Client: The target is a bacterial type II toxin-antitoxin system PemK/MazF family toxin.

Target sequence: MRFSDIKEGYIYNVIFDPVRNCEFNGKHLAVVFKKNHDKETAIVMPLTSSPSGVGANKIKLGPMDCLPVSLKRNDTYAVYNQIRTVNADRFIALKEGTMIKECKMEKDVLYHLMYLSLRELVFNVPQDDRIGILKYAYETELISKAKDIGYQIVKLRKKGEPDKKLIDELLLQIKEIIKNVPYSLEEKFVADGIEAIFDEAKKL

Starting minibinder: SKEKKKKIKKLRKELKKLSKELNKLEEEFEKAKNSDDPDAEEKAEELHEEIFSTEMQMVIVINRIEHLQ

A model of the two together, with the target as the first chain:
Amino acid sequence: MRFSDIKEGYIYNVIFDPVRNCEFNGKHLAVVFKKNHDKETAIVMPLTSSPSGVGANKIKLGPMDCLPVSLKRNDTYAVYNQIRTVNADRFIALKEGTMIKECKMEKDVLYHLMYLSLRELVFNVPQDDRIGILKYAYETELISKAKDIGYQIVKLRKKGEPDKKLIDELLLQIKEIIKNVPYSLEEKFVADGIEAIFDEAKKL
Amino acid sequence: SKEKKKKIKKLRKELKKLSKELNKLEEEFEKAKNSDDPDAEEKAEELHEEIFSTEMQMVIVINRIEHLQ
């Protein structure tokens, strides 16, 4: 593809060959993290339809609606320890028949994949330095955890006899996260249906 | 204040405890990564997530200390 047609956060086919023994190889979908204008290269993370190795170095994203029909039928997995800088010549546009198809990864998913790749990169760095490097990413993941707890409270409150004790414990967990994260959770929770739960937790 | 200093001292003890737990998890992870046991890959993955969870807890304690200073 032309370098100017490649967009950050979008998915394309990428030819990874030639490679050496055991390296990630072949033609695969990949998401673009960053364009390097000086060299017409991009940093990408490979995607695959293979579930093999899920949990170790792969994460399941599920089927992706923005993909061409032939690719939507399979679950998509991200290979977050295989980020690579590749030239624009390795890119192939997604097509539906003869029409170019654009597929943008959702921002929250993209950031989570970036977090997972950062965690891999810094794993052998000493603990204090690793924690310092990952602090923003950890704070973002704590906010995501608070969201999940909020959705759990919504589900529990829909029961005929809600477990008030468990709900109060979950509200305290949300409060602890909110108290100790420097970001406003309001920036992360625009109209998600759990803002009232977060307000409730703040007041405890 | 005297109460702030006492709270910070308690939080620093908790941070040290989490750091010791993290060291233990990392040693177990290295053993699992280098092991030929059939369960080693699954155990390494579980330990990897425990390391992440422990580091997230350390960030909470660090932020609490910073808030009190």

Consultant: Every structure and change in binding here is predicted, not measured.

Client: The first trial changes the binder's methionine 56 to glutamine, in helix 2. What happens?

Consultant: Predicted affinity decreases. Met56 rests against the target's Tyr138, whereas the glutamine variant cannot be placed reliably. A polar amide probably suits that aromatic ring less well. The starting design remains the current lead.

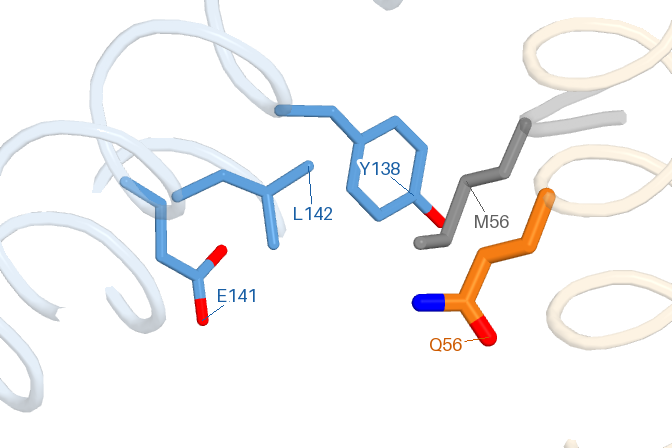
Methionine 56 to glutamine, with the old side chain gray, the new one orange, and target residues Tyr138, Glu141 and Leu142 blue. Here and below, any dashes link polar atoms that lie close in one sampled model; the discussion ignores those that don't recur across predictions.

Client: What about glutamate 26 to tryptophan in helix 1, with glutamate 49 to methionine in helix 2?

Consultant: The pair is predicted to stabilize the complex, and both are kept. Position 26 trades a salt bridge with the target's Arg130 for a hydrogen bond to Gln127. Position 49, which only grazed the target's Arg119, now lies against Tyr115. The binder shifts, gaining packing with the target's Leu134 and Lys135 while its own Ser19 and Asn23 lose hydrogen bonds to Gln127. The added packing may outweigh those losses, but neither mutation can be credited alone.

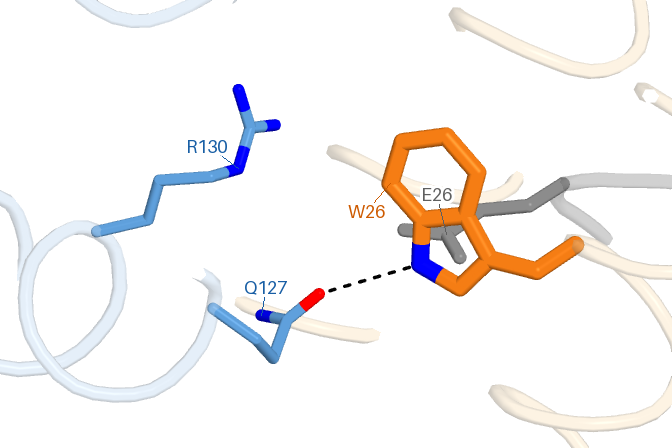
Glutamate 26 to tryptophan, beside target residues Gln127 and Arg130.

Client: And asparagine 63 to tryptophan with arginine 64 to leucine, late in helix 2?

Consultant: Predicted affinity decreases sharply. In the current lead, Asn63 hydrogen-bonds to the target's Lys135 and the backbone of Asn180, and Arg64 also bonds to Asn180. The variant has no dependable placement. Hydrophobic replacements plausibly disrupt this polar network.

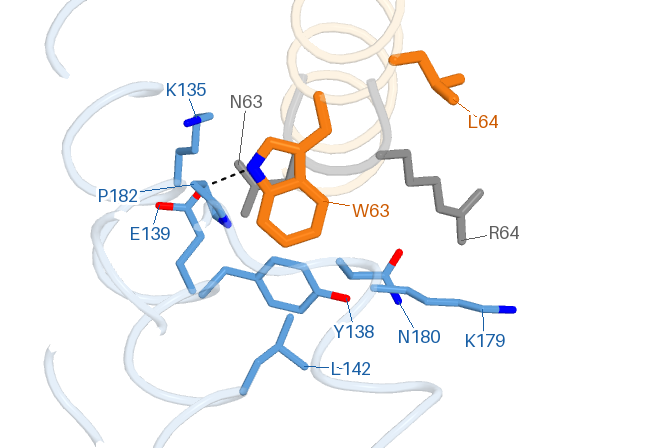
Asparagine 63 to tryptophan and arginine 64 to leucine, near target residues Lys135, Tyr138, Asn180 and Pro182.

Client: How does methionine 56 to histidine fare?

Consultant: It is predicted to destabilize the complex. Met56 now touches the target's Leu134 and Tyr138, and histidine keeps only Tyr138, although the binder's Phe52 gains contact with Arg119. Together with the glutamine result, this suggests the site prefers a flexible, nonpolar side chain.

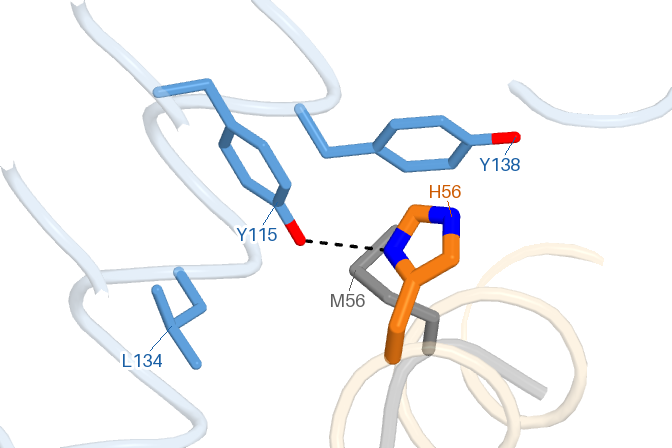
Methionine 56 to histidine, with target residues Tyr115, Leu134 and Tyr138.

Client: Next is glutamate 45 to arginine with asparagine 63 to serine, both in helix 2.

Consultant: There is a large decrease in predicted affinity, and the binding geometry becomes uncertain. Glu45 forms a salt bridge with the target's Arg119, which another arginine could repel. Serine may be too short for Asn63's hydrogen bonds. Either mutation could be responsible.

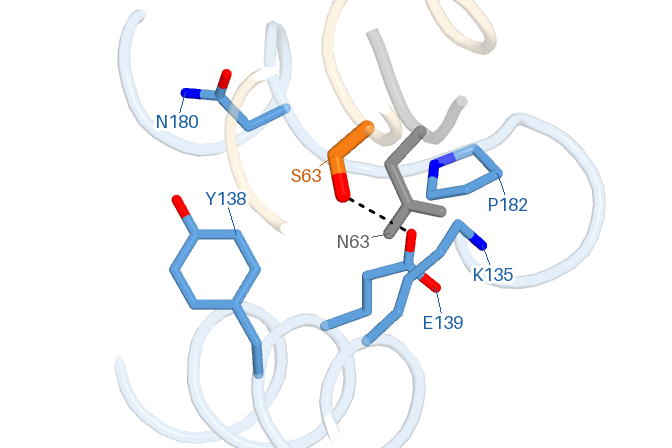
Asparagine 63 to serine, among target residues Lys135, Tyr138, Asn180 and Pro182.

Client: What of glutamate 55 to tyrosine, midway along helix 2, with asparagine 63 to phenylalanine?

Consultant: They are predicted to destabilize the complex greatly. Glu55 pairs with the target's Arg130 while lying against Ile131 and Leu134. Tyrosine lacks its charge, and phenylalanine lacks Asn63's hydrogen-bonding amide. Those losses are plausible causes, but there is no trustworthy structure of the variant to check.

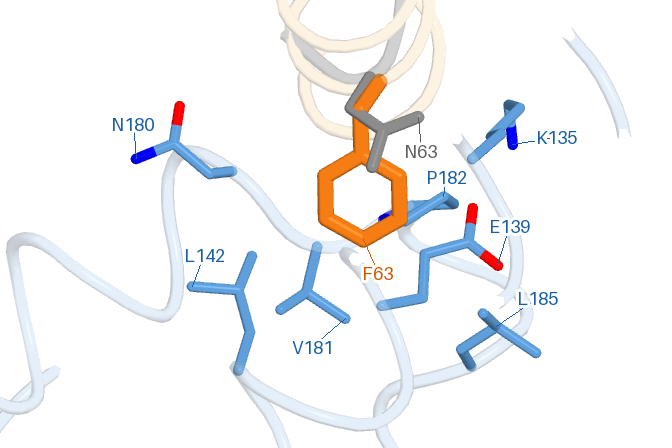
Asparagine 63 to phenylalanine, overlaid on the earlier pose near target residues Lys135, Asn180 and Pro182.

Client: And glutamate 66 to tryptophan, near the binder's C-terminus?

Consultant: Predicted affinity decreases steeply. Glu66 makes a salt bridge with the target's Lys135, touches Pro182 and shares a backbone hydrogen bond with Tyr183. Where tryptophan would sit is unclear. The acid seems worth having despite the target's nearby Glu139, though the ring's bulk could also be the problem.

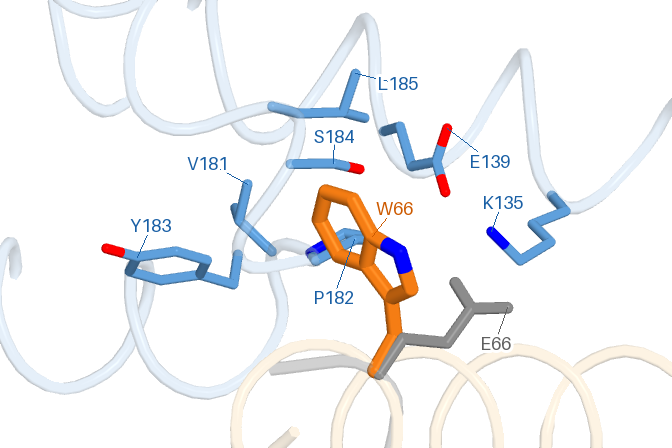
Glutamate 66 to tryptophan, overlaid on the earlier pose with target residues Lys135, Glu139, Pro182 and Tyr183.

Client: What does isoleucine 60 to glutamine do in helix 2?

Consultant: This mutation is predicted to destabilize the complex. Ile60 sits against the target's Tyr138, while glutamine only skims Tyr138 and Asn180. The binder's Asn63 also loses its Tyr138 contact, and Glu66 its backbone bond to Tyr183. Nonpolar packing here may steady the end of the helix.

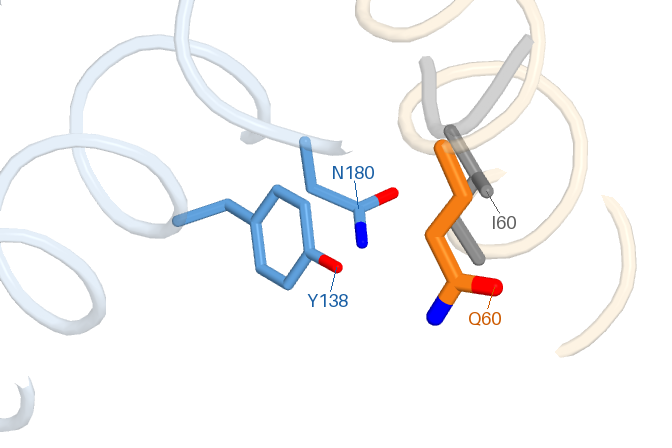
Isoleucine 60 to glutamine, beside target residues Tyr138 and Asn180.

Client: And isoleucine 51 to alanine, in the same helix?

Consultant: Predicted affinity increases, so Ala51 joins the current lead. Ile51 only brushes the target's Arg130, and alanine makes no lasting contact, so the local contacts don't explain the gain. Elsewhere, Met49 picks up the target's Leu116, and Phe52 picks up Arg119 and Val122. Perhaps a smaller side chain lets its neighbors settle closer.

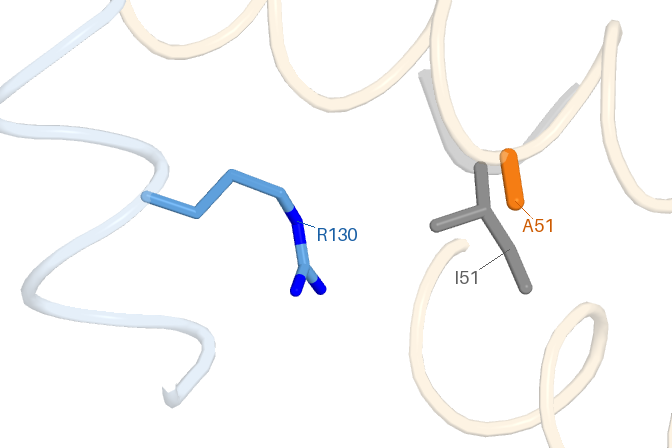
Isoleucine 51 to alanine, with target residue Arg130.

Client: How about histidine 67 to arginine, at the end of helix 2?

Consultant: It is predicted to destabilize the complex severely. Arginine retains histidine's hydrogen bonds to the target backbone at Ile178 and Val181, and adds a salt bridge with Glu186. However, it swaps packing against Ile178 for Tyr183 and approaches the target's positive Lys202. The binder's Met49, Phe52 and Glu66 each lose a contact too. Repulsion and these wider losses may cost more than the salt bridge returns.

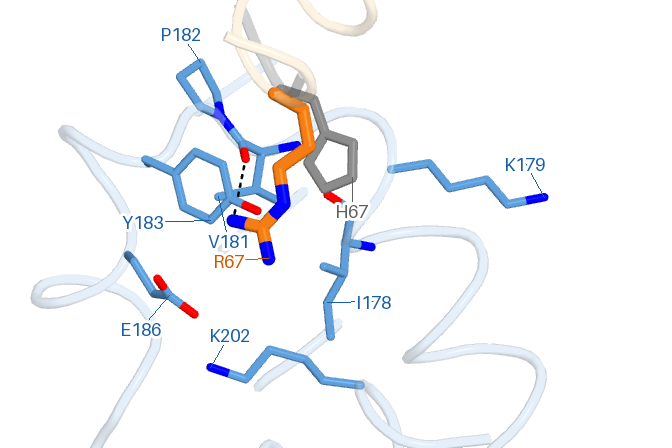
Histidine 67 to arginine, with target residues Ile178, Val181, Glu186 and Lys202.

Client: What follows from tryptophan 26 to methionine, in helix 1?

Consultant: A large decrease in predicted affinity. Trp26 hydrogen-bonds to the target's Gln127, whereas methionine hardly reaches Gln127 or Arg119. On helix 2, Glu45 loses its salt bridge with the target's Arg119, and Met49 leaves Tyr115 and Leu116. The large ring may help orient the whole binder.

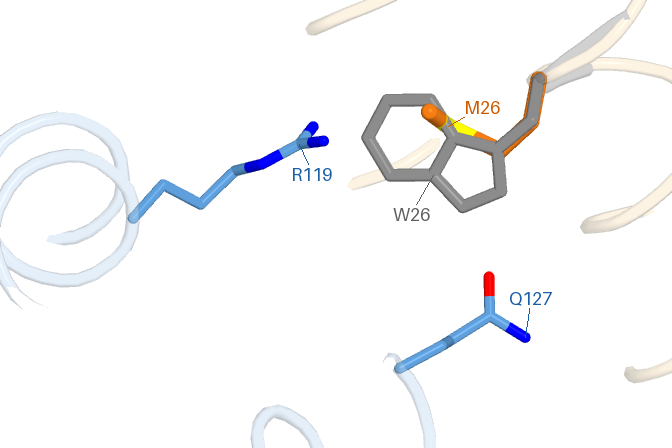
Tryptophan 26 to methionine, with the old binder overlaid on the new pose near target residues Arg119 and Gln127.

Client: Suppose glutamate 55 to methionine is combined with histidine 67 to arginine?

Consultant: Predicted affinity decreases greatly, and no reliable arrangement emerges. Methionine cannot reproduce Glu55's salt bridge with the target's Arg130. But Arg67 is very costly by itself, so this trial says little about Met55.

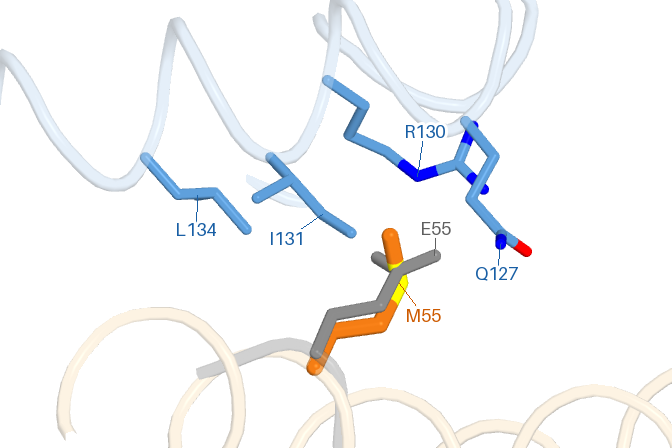
Glutamate 55 to methionine, overlaid on the earlier pose with target residues Gln127, Arg130, Ile131 and Leu134.

Client: And phenylalanine 52 to tryptophan with glutamate 55 to methionine, a helical turn apart?

Consultant: Together they are predicted to destabilize the complex strongly. Phe52 nestles among the target's Tyr115, Leu118, Arg119, Val122 and Leu134, where tryptophan may be too large. The charge that pairs with Arg130 disappears as well. The variant's placement is uncertain, and the two effects cannot be separated.

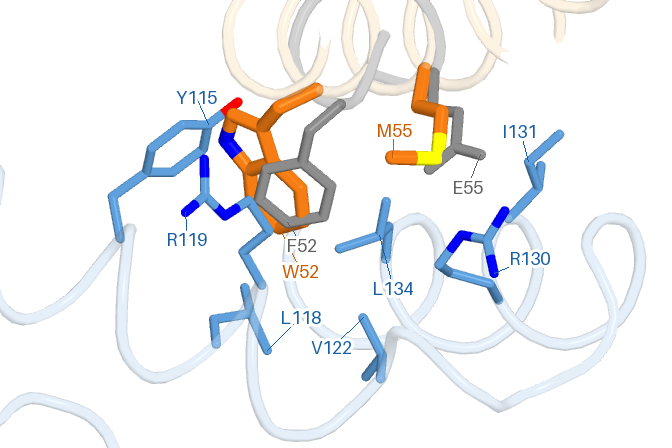
Phenylalanine 52 to tryptophan and glutamate 55 to methionine, overlaid on the earlier pose among target residues Tyr115, Arg119, Val122, Arg130 and Leu134.

Client: What about histidine 48 to lysine with methionine 49 to glutamate, in helix 2?

Consultant: Predicted affinity increases, and both enter the current lead. His48 lay against the target's Arg119 and Phe123; lysine keeps Phe123 and forms a salt bridge with Glu120. Position 49 regains its original glutamate, exchanging the target's Tyr115 and Leu116 for a salt bridge with Arg119. The binder's Glu45 loses its own bridge to that arginine, and Trp26 its bond to Gln127. Matching two adjacent, opposite target charges probably helps, though neither mutation is tested alone.

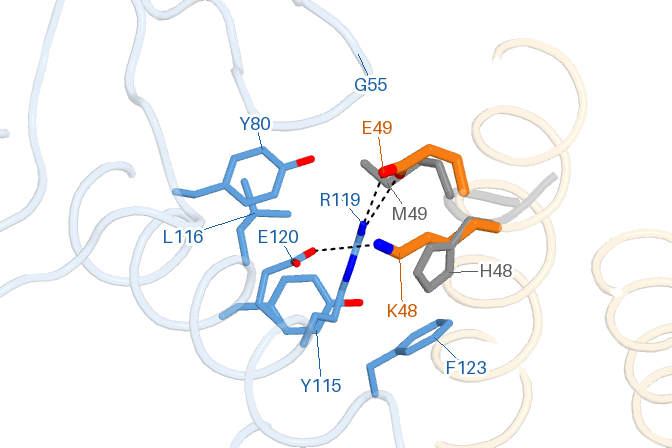
Histidine 48 to lysine and methionine 49 to glutamate, with target residues Tyr115, Leu116, Arg119, Glu120 and Phe123.

Client: And phenylalanine 29 to leucine in helix 1, with glutamate 45 to lysine in helix 2?

Consultant: That combination is predicted to destabilize the complex substantially, leaving its geometry unresolved. Phe29 leans on the target's Phe123, an aromatic pairing that leucine may not replace. Glu45 now only grazes the target's Ala56, but reversing its charge could still matter.

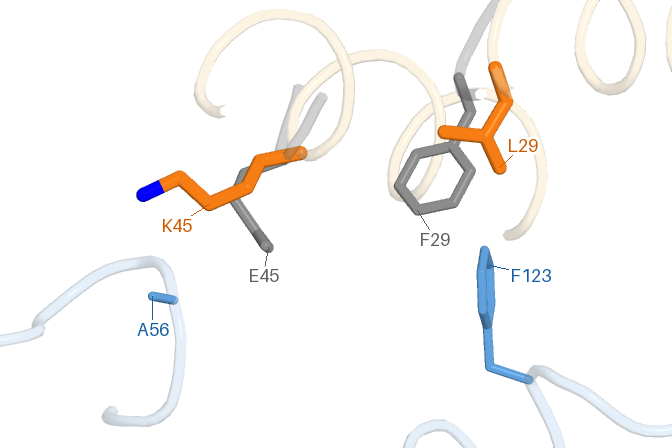
Phenylalanine 29 to leucine and glutamate 45 to lysine, with target residues Ala56 and Phe123.

Client: Which design is best overall?

Consultant: The one carrying glutamate 26 to tryptophan, histidine 48 to lysine and isoleucine 51 to alanine. Its predicted affinity is far higher than the starting design's, and its interface is modelled with confidence.

Final sequence: SKEKKKKIKKLRKELKKLSKELNKLWEEFEKAKNSDDPDAEEKAEELKEEAFSTEMQMVIVINRIEHLQ

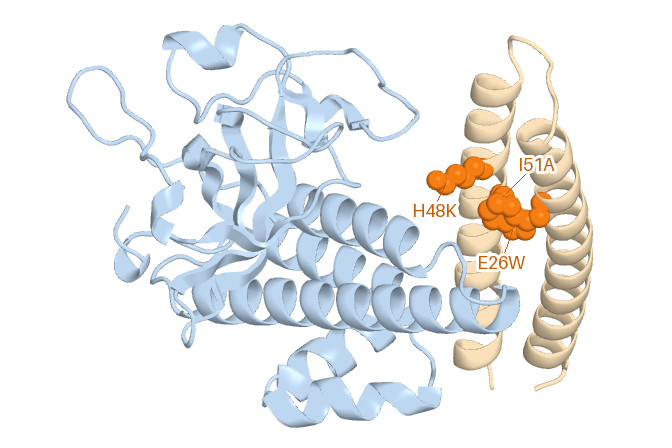
The whole final complex, with the target pale blue, the binder pale orange, and side chains that differ from the start as orange spheres.

Client: So what does this target want from a binder?

Consultant: The predictions favor matched charges along helix 2: Lys48, Glu49, Glu55 and Glu66 facing the target's Glu120, Arg119, Arg130 and Lys135, respectively. They favor aromatic Trp26, Phe29 and Phe52 around the target's Phe123, nonpolar Met56 and Ile60 against its Tyr138, and a small residue at binder position 51. Near the binder's end, Asn63, Arg64 and His67 supply hydrogen bonds to the target's Ile178 to Val181 stretch.

Single mutations support the choices at binder positions 26, 51, 56, 60, 66 and 67; the rest depend on paired mutations and modelled contacts. The predictions argue against polar replacements at 56 or 60, methionine at 26, tryptophan at 66 and arginine at 67. Less directly, they also discourage giving up the acid at 55 or the amide at 63.